Student: The target is a ubiquitin-like domain-containing protein from Endopterygota: MKIFIKVLQGDGCMIEVTESMKILDVKKQIENHLKVPLSQQTLVLLGRTLADDQTIGSYPKIKDGTKVHLVMKKPESLDEVLARFLHKYYSEKQTKLIVEKFMKDFHDKVKSLSLDDLERLAISYLNDENM

The starting binder is an antibody Fv: VH: QVQLVQSGAEVKKPGASVKVSCKASGYTFTEYILNWVRQAPGQGLEWMGWINAESGYEDYAQKVQGRVTMTADTSTSTAYMDLRSLRSDDTAVYYCARVHDEDFNGGLAVWGQGTTVTVSS VL: DIVMTQTPLSLSVTPGQPASISCKSSQSVIDGSGDNYLYWYLQKPGQPPQLLIYEVSKKASGVPDRFSGSGSGTDFTLKISRVEAEDVGIYYCMQTLDLKHTFGQGTKVEIK

Predicted complex (target, then binder):
């Protein structure tokens, strides 16, 4: 069956899908067609977010010609990611203080680094993922 | 029990701003777009926009574009509508609403109780 | 933007008599699947709106059989076969083809 992916700004695309395809597989096809990274994609049907681990067939409303909206995630800033993590362990007031001090220290350190220094640091962090 | 509970009534002067909250419970907050709809006294319903808590993306009606900001706080399951540069014709009841949870019917079936905002000199 | 136009804007009905409300959209509200994204709401005095009809003719849960919807494309009708006192309020049509919600002006239904 064919579904239409509508983007709020610009042209969408048409995707050929089967009932057994997962929403994640549809997002992979969208990444190929529209060059929108998988992690930034949210698919919305009639005001609801479609879940990655569900199949097309698990949504009875999806049929040939159905319009599904692609809503792109706003990228989180470093301070937002830190706050979300720290909320698990600290109060809101403590979290704000920790994030504020960390971001100041981080910016001060980054300001002192050369572009070459930043590149070396990034490579080092990527190599640590293989531990 | 799906619920949308809104903040209390506000009285404001022209040129001020107002921030109305909408606390969601009984469902996964990020699964649904949250809409804002207002109704001036004796007038019809006017859609203002929506916020998607999952993506952080929003869309606004043309009439309020540039004066409104809609946000969502997923840690408290609360959406906010901030309307700036208030005018007397912004006097209205403000509702948050989301779509029905069954059959993807697309209709706004879950409504907050409404928040009265009065803008007067 | 899609404009929704309701007629009449006010309706005074003897109890037990039928009522009919027209809604016209400035553009078709059909998607590529053939579904019409046209909805009807009732707002009773002092209450938020409540969904009556979705997708032109499908009744929301708990909606009495005396309510029916019809139409396609740009022309839609809500009918109440026998108006009861509890049906008093303002009726709105609404479309949501592109996640935007456009309401008609409303039709006030009163009992004579």
């Amino acid at each position: 069956m064919k579904i239409f992916i509508k983007v709020l700004q610009g042209d969408g695309c048409m995707i050929e899908v089967t009932e057994s395809m997962k929403i994640l597989d549809v997002k992979k096809q969208i990444e190929n067609h529209l060059k929108v990274p998988l992690s930034q994609q949210t698919l919305v049907l009639l005001g609801r977010t479609l879940a990655d681990d569900q199949t097309i067939g698990s949504y009875p409303k999806i049929k040939d010609g159905t319009k599904v909206h692609l809503v792109m995630k706003k990228p989180e800033s470093l301070d937002e990611v830190l706050a979300r993590f720290l909320h698990k362990y600290y109060s809101e007031k403590q979290t704000k203080l920790i994030v504020e001090k960390f971001m100041k220290d981080f910016h001060d350190k980054v300001k002192s680094l050369s572009l070459d220094d930043l590149e070396r640091l990034a490579i080092s962090y990527l190599n640590d993922e293989n531990m | 029990q799906v619920q949308l509970v809104q903040s209390g009534a506000e009285v404001k002067k022209p040129g001020a701003s107002v921030k109305v909250s909408c606390k969601a419970s009984g469902y996964t907050f990020t699964e649904y777009i949250l809409n804002w709809v207002r109704q001036a006294p004796g007038q019809g319903l006017e859609w203002m926009g929506w916020i998607n808590a999952e993506s952080g993306y929003e869309d606004y009606a043309q009439k309020v574009q540039g004066r409104v900001t809609m946000t969502a706080d997923t840690s408290t399951s609360t959406a906010y509508m901030d309307l700036r540069s208030l005018r007397s014709d912004d006097t209205a009841v403000y509702y948050c609403a989301r779509v029905h949870d069954e059959d993807f019917n697309g209709g706004l079936a879950v409504w907050g109780q409404g928040t009265t905002v009065t803008v007067s000199s | 933007d899609i404009v929704m136009t309701q007629t009449p804007l006010s309706l005074s009905v003897t109890p037990g008599q039928p009522a009919s409300i027209s809604c016209k959209s400035s553009q078709s509200v059909i998607d590529g699947s053939g579904d019409n994204y046209l909805y009807w709401y009732l707002q009773k005095p002092g209450q938020p709106p409540q969904l009556l009809i979705y997708e032109v003719s499908k009744k929301a849960s708990g909606v009495p059989d005396r309510f029916s919807g019809s139409g396609s494309g740009t022309d839609f009708t809500l009918k109440i076969s026998r108006v009861e006192a509890e049906d008093v309020g303002i009726y709105y049509c609404m479309q949501t083809l592109d996640l935007k919600h456009t309401f008609g002006q409303g039709t006030k239904v009163e009992i004579k």

Where do they meet?

Tutor: The site includes the target's strand residues Thr42, Val44, His69 and Val71, its Leu45 to Leu50 loop, and a lysine-rich stretch from Lys61 to Lys67. Binder residues are marked VH or VL, numbered sequentially along each chain. Every structure and binding outcome here is a computed prediction, not a measurement.

Student: Each step is compared with the parent sequence, the best design so far. Would VL Y37V hurt the binder's grip?

Tutor: Yes, it is predicted to weaken binding greatly, so it is dropped. VL Tyr37 rests against target Leu46, which the shorter valine scarcely reaches. Hydrogen bonds from VL Asp31 and Gly32 to the target backbone also disappear, suggesting that the ring supports the surrounding loop too.

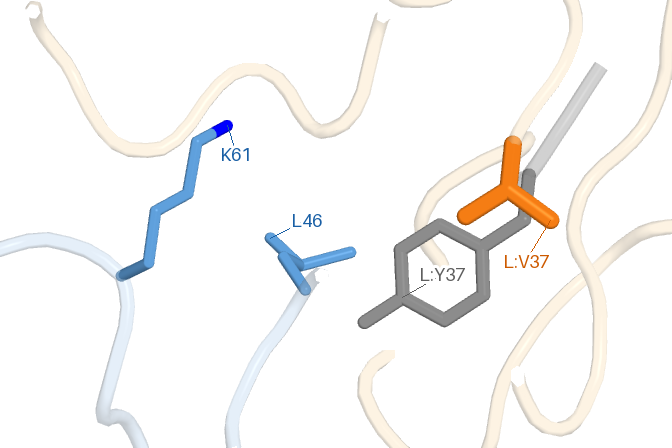
VL Y37V near target Leu46 and Lys61, with the old side chain gray, the new one orange and target residues blue. Here and below, any dashes link polar atoms that lie close in one sampled model; the text goes by what most predictions agree on, which may be fewer bonds.

Student: Tighter or looser binding after VH S55A/VL S33V?

Tutor: Looser, by prediction, and the parent stays. VH Ala55 trades a backbone hydrogen bond with target Lys74 for contact with target Thr42. VL Val33 still touches target Gly65 but loses serine's backbone bond to it, along with the contact to target Lys63. This step alone cannot divide the blame.

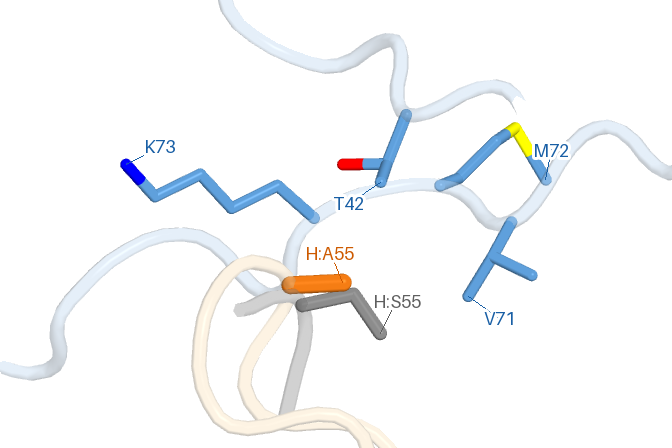
VH S55A beside target Thr42, Val71, Met72 and Lys73.

Student: Would VH E31G likely compromise the hold?

Tutor: Unlikely; the modelled hold stays about the same, and the parent is retained. Glycine gives up the salt bridge to target Arg48 but keeps the backbone hydrogen bond with target Thr49. Exposed charge pairs often add little because water competes for them, which may apply here.

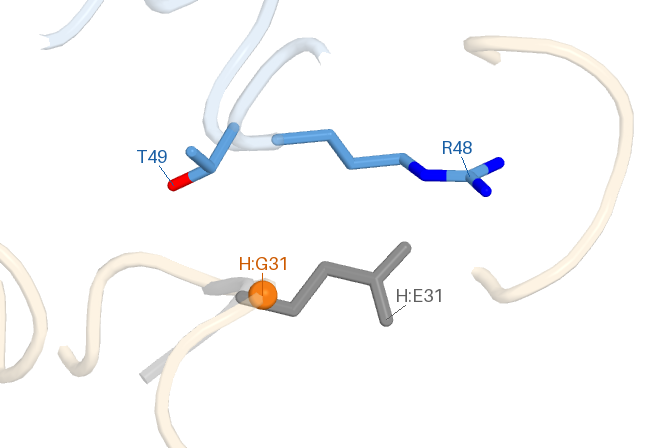
VH E31G beside target Arg48 and Thr49.

Student: Is the VH H100G version a better binder than the parent sequence?

Tutor: Yes, it is predicted to be better, and it becomes the parent. VH His100 only grazes target Arg48, and glycine makes no lasting target contact, so these contacts do not explain the gain. Removing the ring might let CDR-H3 settle more comfortably.

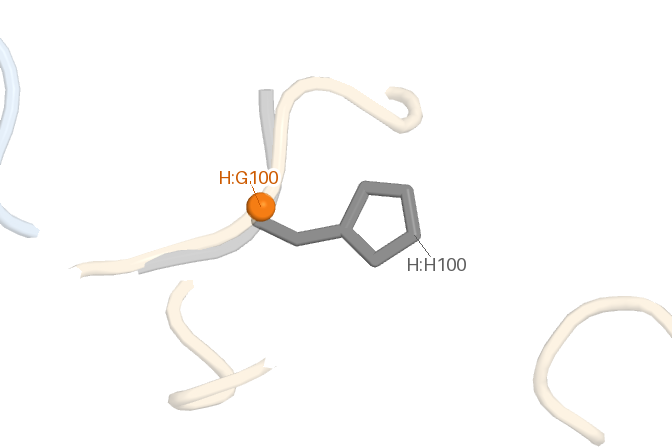
VH H100G, with no target residue close enough to be drawn.

Student: Is the effect of VH E31G/Y32F on affinity enhancing, neutral or detrimental?

Tutor: Neutral in the prediction, so neither is kept. Target Arg48 loses both the glutamate's salt bridge and the tyrosine's hydrogen bond. However, the ring of VH Phe32 still lies against it, and a new hydrogen bond from the VH Gly100 backbone may compensate.

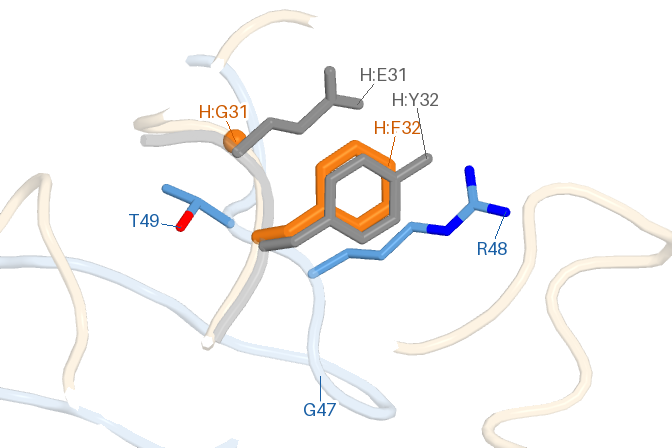
VH E31G/Y32F near target Gly47, Arg48 and Thr49.

Student: How would you categorise VH E31G alone, now that the parent has VH Gly100?

Tutor: Affinity-neutral, as computed, leaving the parent unchanged. The salt bridge to target Arg48 goes, as does that arginine's hydrogen bond with VH Tyr32. The backbone bond with target Thr49 survives, and VH Glu54 gains contact with the same threonine.

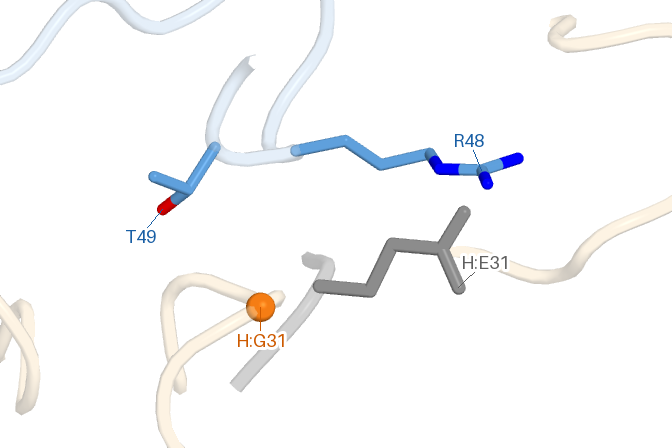
VH E31G with target Arg48 and Thr49.

Student: Would VL S33V by itself hurt the grip?

Tutor: Yes, it is expected to weaken binding and is discarded. Again the backbone bond with target Gly65 and the contact with target Lys63 vanish. VL Asp35 also loses its salt bridge to that lysine, and VH Thr30 its bond to target Thr49. Branched, nonpolar valine may fit this close polar approach poorly, which could also explain the earlier pair's decline.

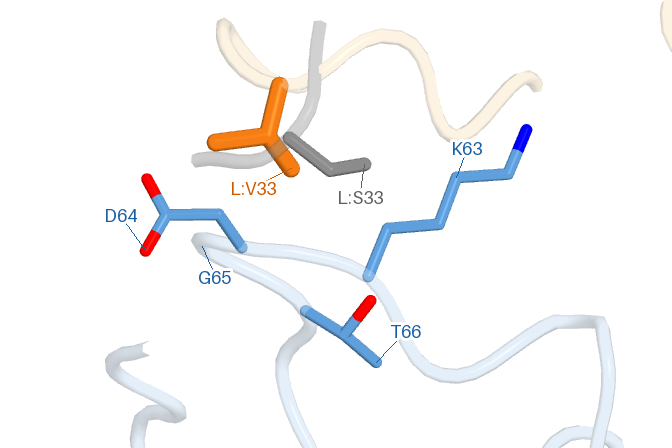
VL S33V beside target Lys63, Asp64, Gly65 and Thr66.

Student: Tighter or looser after VH N105D/VL S33R?

Tutor: Much looser in the model, so both are dropped. VH Asp105 only brushes target Leu46, as asparagine does, plus target Lys61. VL Arg33 stretches along target Lys63 to Thr66, hydrogen bonding to that threonine and the backbone of target Lys61. Yet it loses the backbone bond with target Gly65 and brings positive charge close to target Lys63. Those costs may outweigh the added contacts, though the aspartate could contribute too.

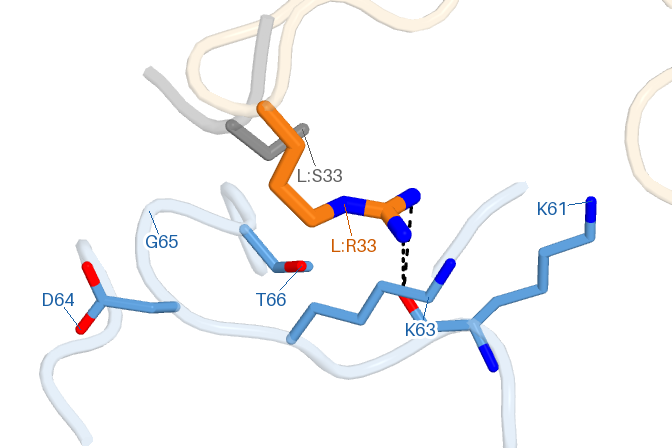
VL S33R among target Lys61, Lys63, Asp64, Gly65 and Thr66.

Student: Would VH I33N/S55A likely compromise the hold?

Tutor: Unlikely; the hold is predicted to tighten, and both replacements join VH H100G in the parent. VH Asn33 gives up isoleucine's contact with target Val44 but stays against target Gly47, backbone bond intact. VH Ala55 leaves target Lys73 and Lys74 for Thr42 and Val71, whose methyl groups plausibly suit its own. Elsewhere, VH Asn52 gains a hydrogen bond to target Thr49, VH Tyr57 meets target Gln9, and VL Leu99 reaches target Leu46. Neither replacement is tested alone, so the credit belongs to the pair.

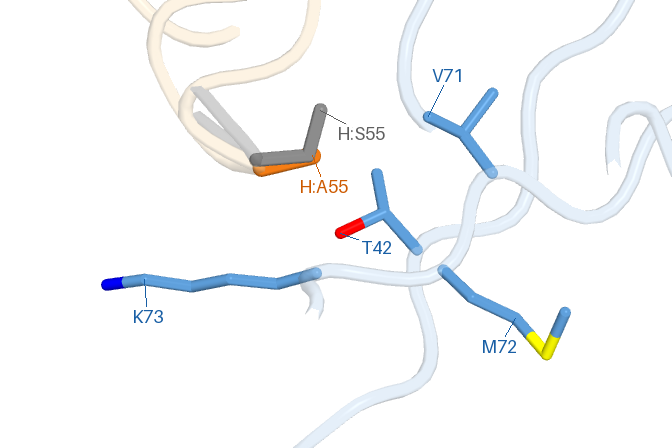
VH S55A with target Thr42, Val71, Met72 and Lys73.

Student: Does VH N105G make a better binder than this new parent?

Tutor: No, they are predicted to be on par, and the parent stands. Asparagine and glycine both just skim target Leu46, so there seems to be little side-chain interaction to lose.

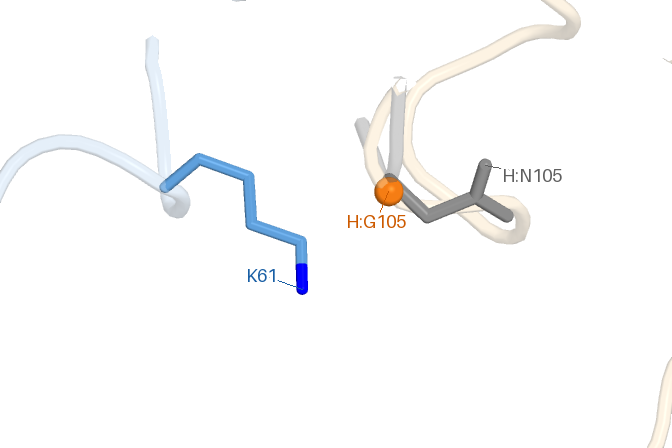
VH N105G near target Lys61, with the old binder laid onto the new pose.

Student: How would you classify VL A60V: enhancing, neutral or detrimental?

Tutor: Neutral for computed affinity, and it is not adopted. Neither alanine nor valine at this CDR-L2 position touches the target consistently, so the extra bulk probably has nothing to engage.

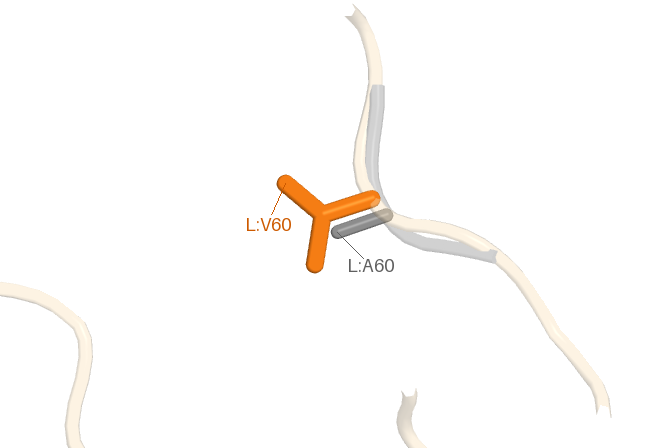
VL A60V, with no target residue near enough to be drawn.

Student: Which category fits VH E31G on the current parent?

Tutor: Affinity-neutral again by prediction, so the glutamate stays. Glycine preserves the backbone bond with target Thr49, while target Arg48 loses the salt bridge and its hydrogen bond with VH Tyr32. Both lost interactions appear dispensable here.

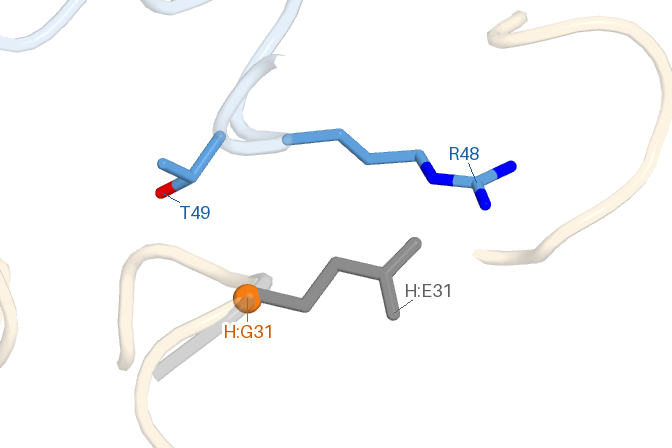
VH E31G next to target Arg48 and Thr49.

Student: Would VH N105G/VL G32N hurt the grip?

Tutor: No, modelled binding holds steady, and neither is carried forward. VL Gly32 hardly meets target Asp64 and Gly65, whereas asparagine settles against target Phe4 and Gly65. VH Gly105 remains at the fringe of target Leu46. The added contact brings no evident benefit, perhaps because VH Val99 also slips off target Arg48.

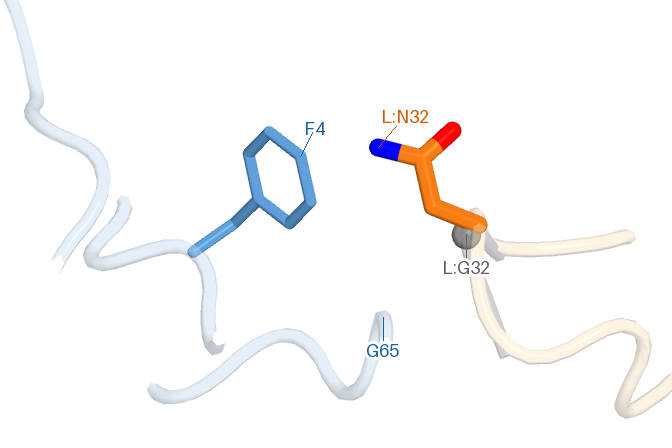
VL G32N near target Phe4 and Gly65, with the old binder laid onto the new pose.

Student: Tighter or looser after VH D103E/N105G?

Tutor: Neither, really, in the prediction, so the parent remains. Neither acid at VH position 103 engages the target steadily, and VH Gly105 only grazes target Leu46 and Lys61. VH Glu102 gains a salt bridge to target Arg48, but VH Tyr32 loses its bond there and VH Ala55 parts from target Val71. Such shifts may cancel.

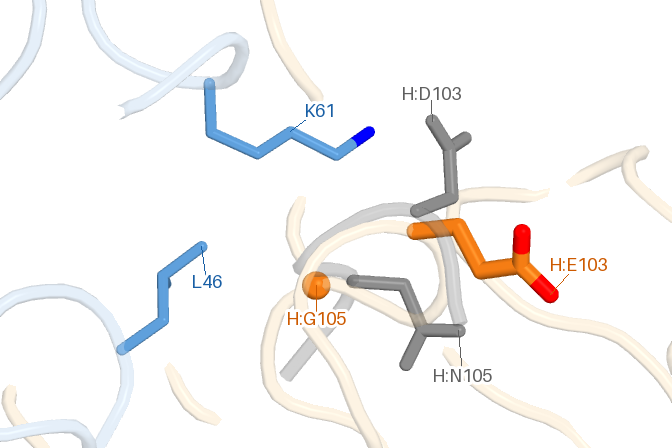
VH D103E/N105G near target Leu46 and Lys61.

Student: Would VH E31G/N105G likely compromise the hold?

Tutor: Unlikely; the expected hold is about the same, and the pair is set aside. As before, VH Gly31 keeps the backbone bond without the salt bridge, and VH Gly105 scarcely reaches target Leu46. VH Phe104 loses contact with target Leu45 and Tyr59, possibly offset by VH Tyr57 meeting target Leu8.

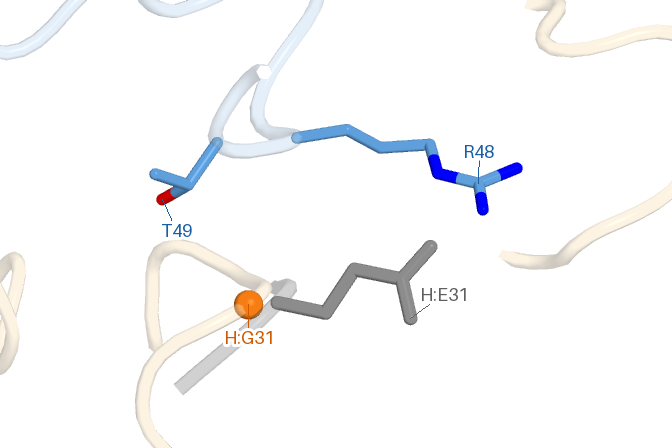
VH E31G alongside target Arg48 and Thr49.

Student: Is the VH N105P version a better binder than the parent?

Tutor: No, they are computed to be on par, so asparagine stays. Proline leans on target Lys61, where asparagine merely brushes target Leu46. Meanwhile target Arg48 swaps its salt bridge with VH Asp101 for one with VH Glu102, losing the VH Tyr32 hydrogen bond and VH Val99 contact. The stiffer residue may rearrange the loop without net benefit.

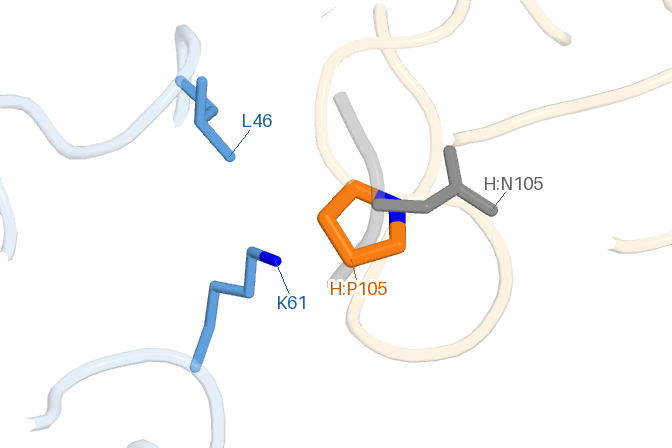
VH N105P near target Leu46 and Lys61.

Student: Which design comes out best overall?

Tutor: The one carrying VH I33N/S55A/H100G, with a confidently modelled interface and far better predicted binding than the start: VH: QVQLVQSGAEVKKPGASVKVSCKASGYTFTEYNLNWVRQAPGQGLEWMGWINAEAGYEDYAQKVQGRVTMTADTSTSTAYMDLRSLRSDDTAVYYCARVGDEDFNGGLAVWGQGTTVTVSS VL: DIVMTQTPLSLSVTPGQPASISCKSSQSVIDGSGDNYLYWYLQKPGQPPQLLIYEVSKKASGVPDRFSGSGSGTDFTLKISRVEAEDVGIYYCMQTLDLKHTFGQGTKVEIK

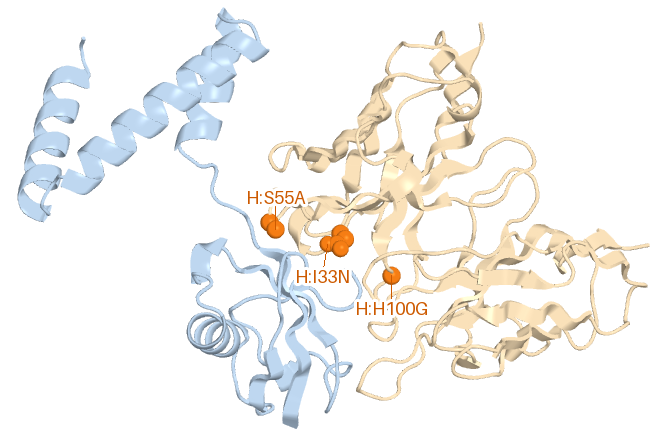
The whole final complex, with the target pale blue, the binder pale orange and side chains that differ from the start as orange spheres.

Student: What does this target want from a binder?

Tutor: On VL, the predictions favor a large ring, Tyr37, against target Leu46, and a small polar residue, Ser33, whose backbone pairs with target Gly65. They argue against valine at either position and, less certainly, against arginine beside target Lys63.

On VH, they favor glycine at 100, and the combination of Asn33 at target Gly47 with small, nonpolar Ala55 against target Thr42 and Val71. VH positions 31 and 105 tolerate glycine and VH position 32 accepts phenylalanine, all without predicted gain, while VH Asp105 appears only in a much poorer pair.

The modelled interface also sets the acidic VL Asp35, Glu55 and Asp98 against the target's Lys61, Lys63 and Lys67, aromatic VH Phe104 against target Leu45 and Tyr59, VH Trp50 on target Leu8, and VL Leu99 over target Val44, though no step replaces these. Overall, the predictions favor preserving close backbone pairing, hydrophobic cover and complementary charge over simply adding contacts.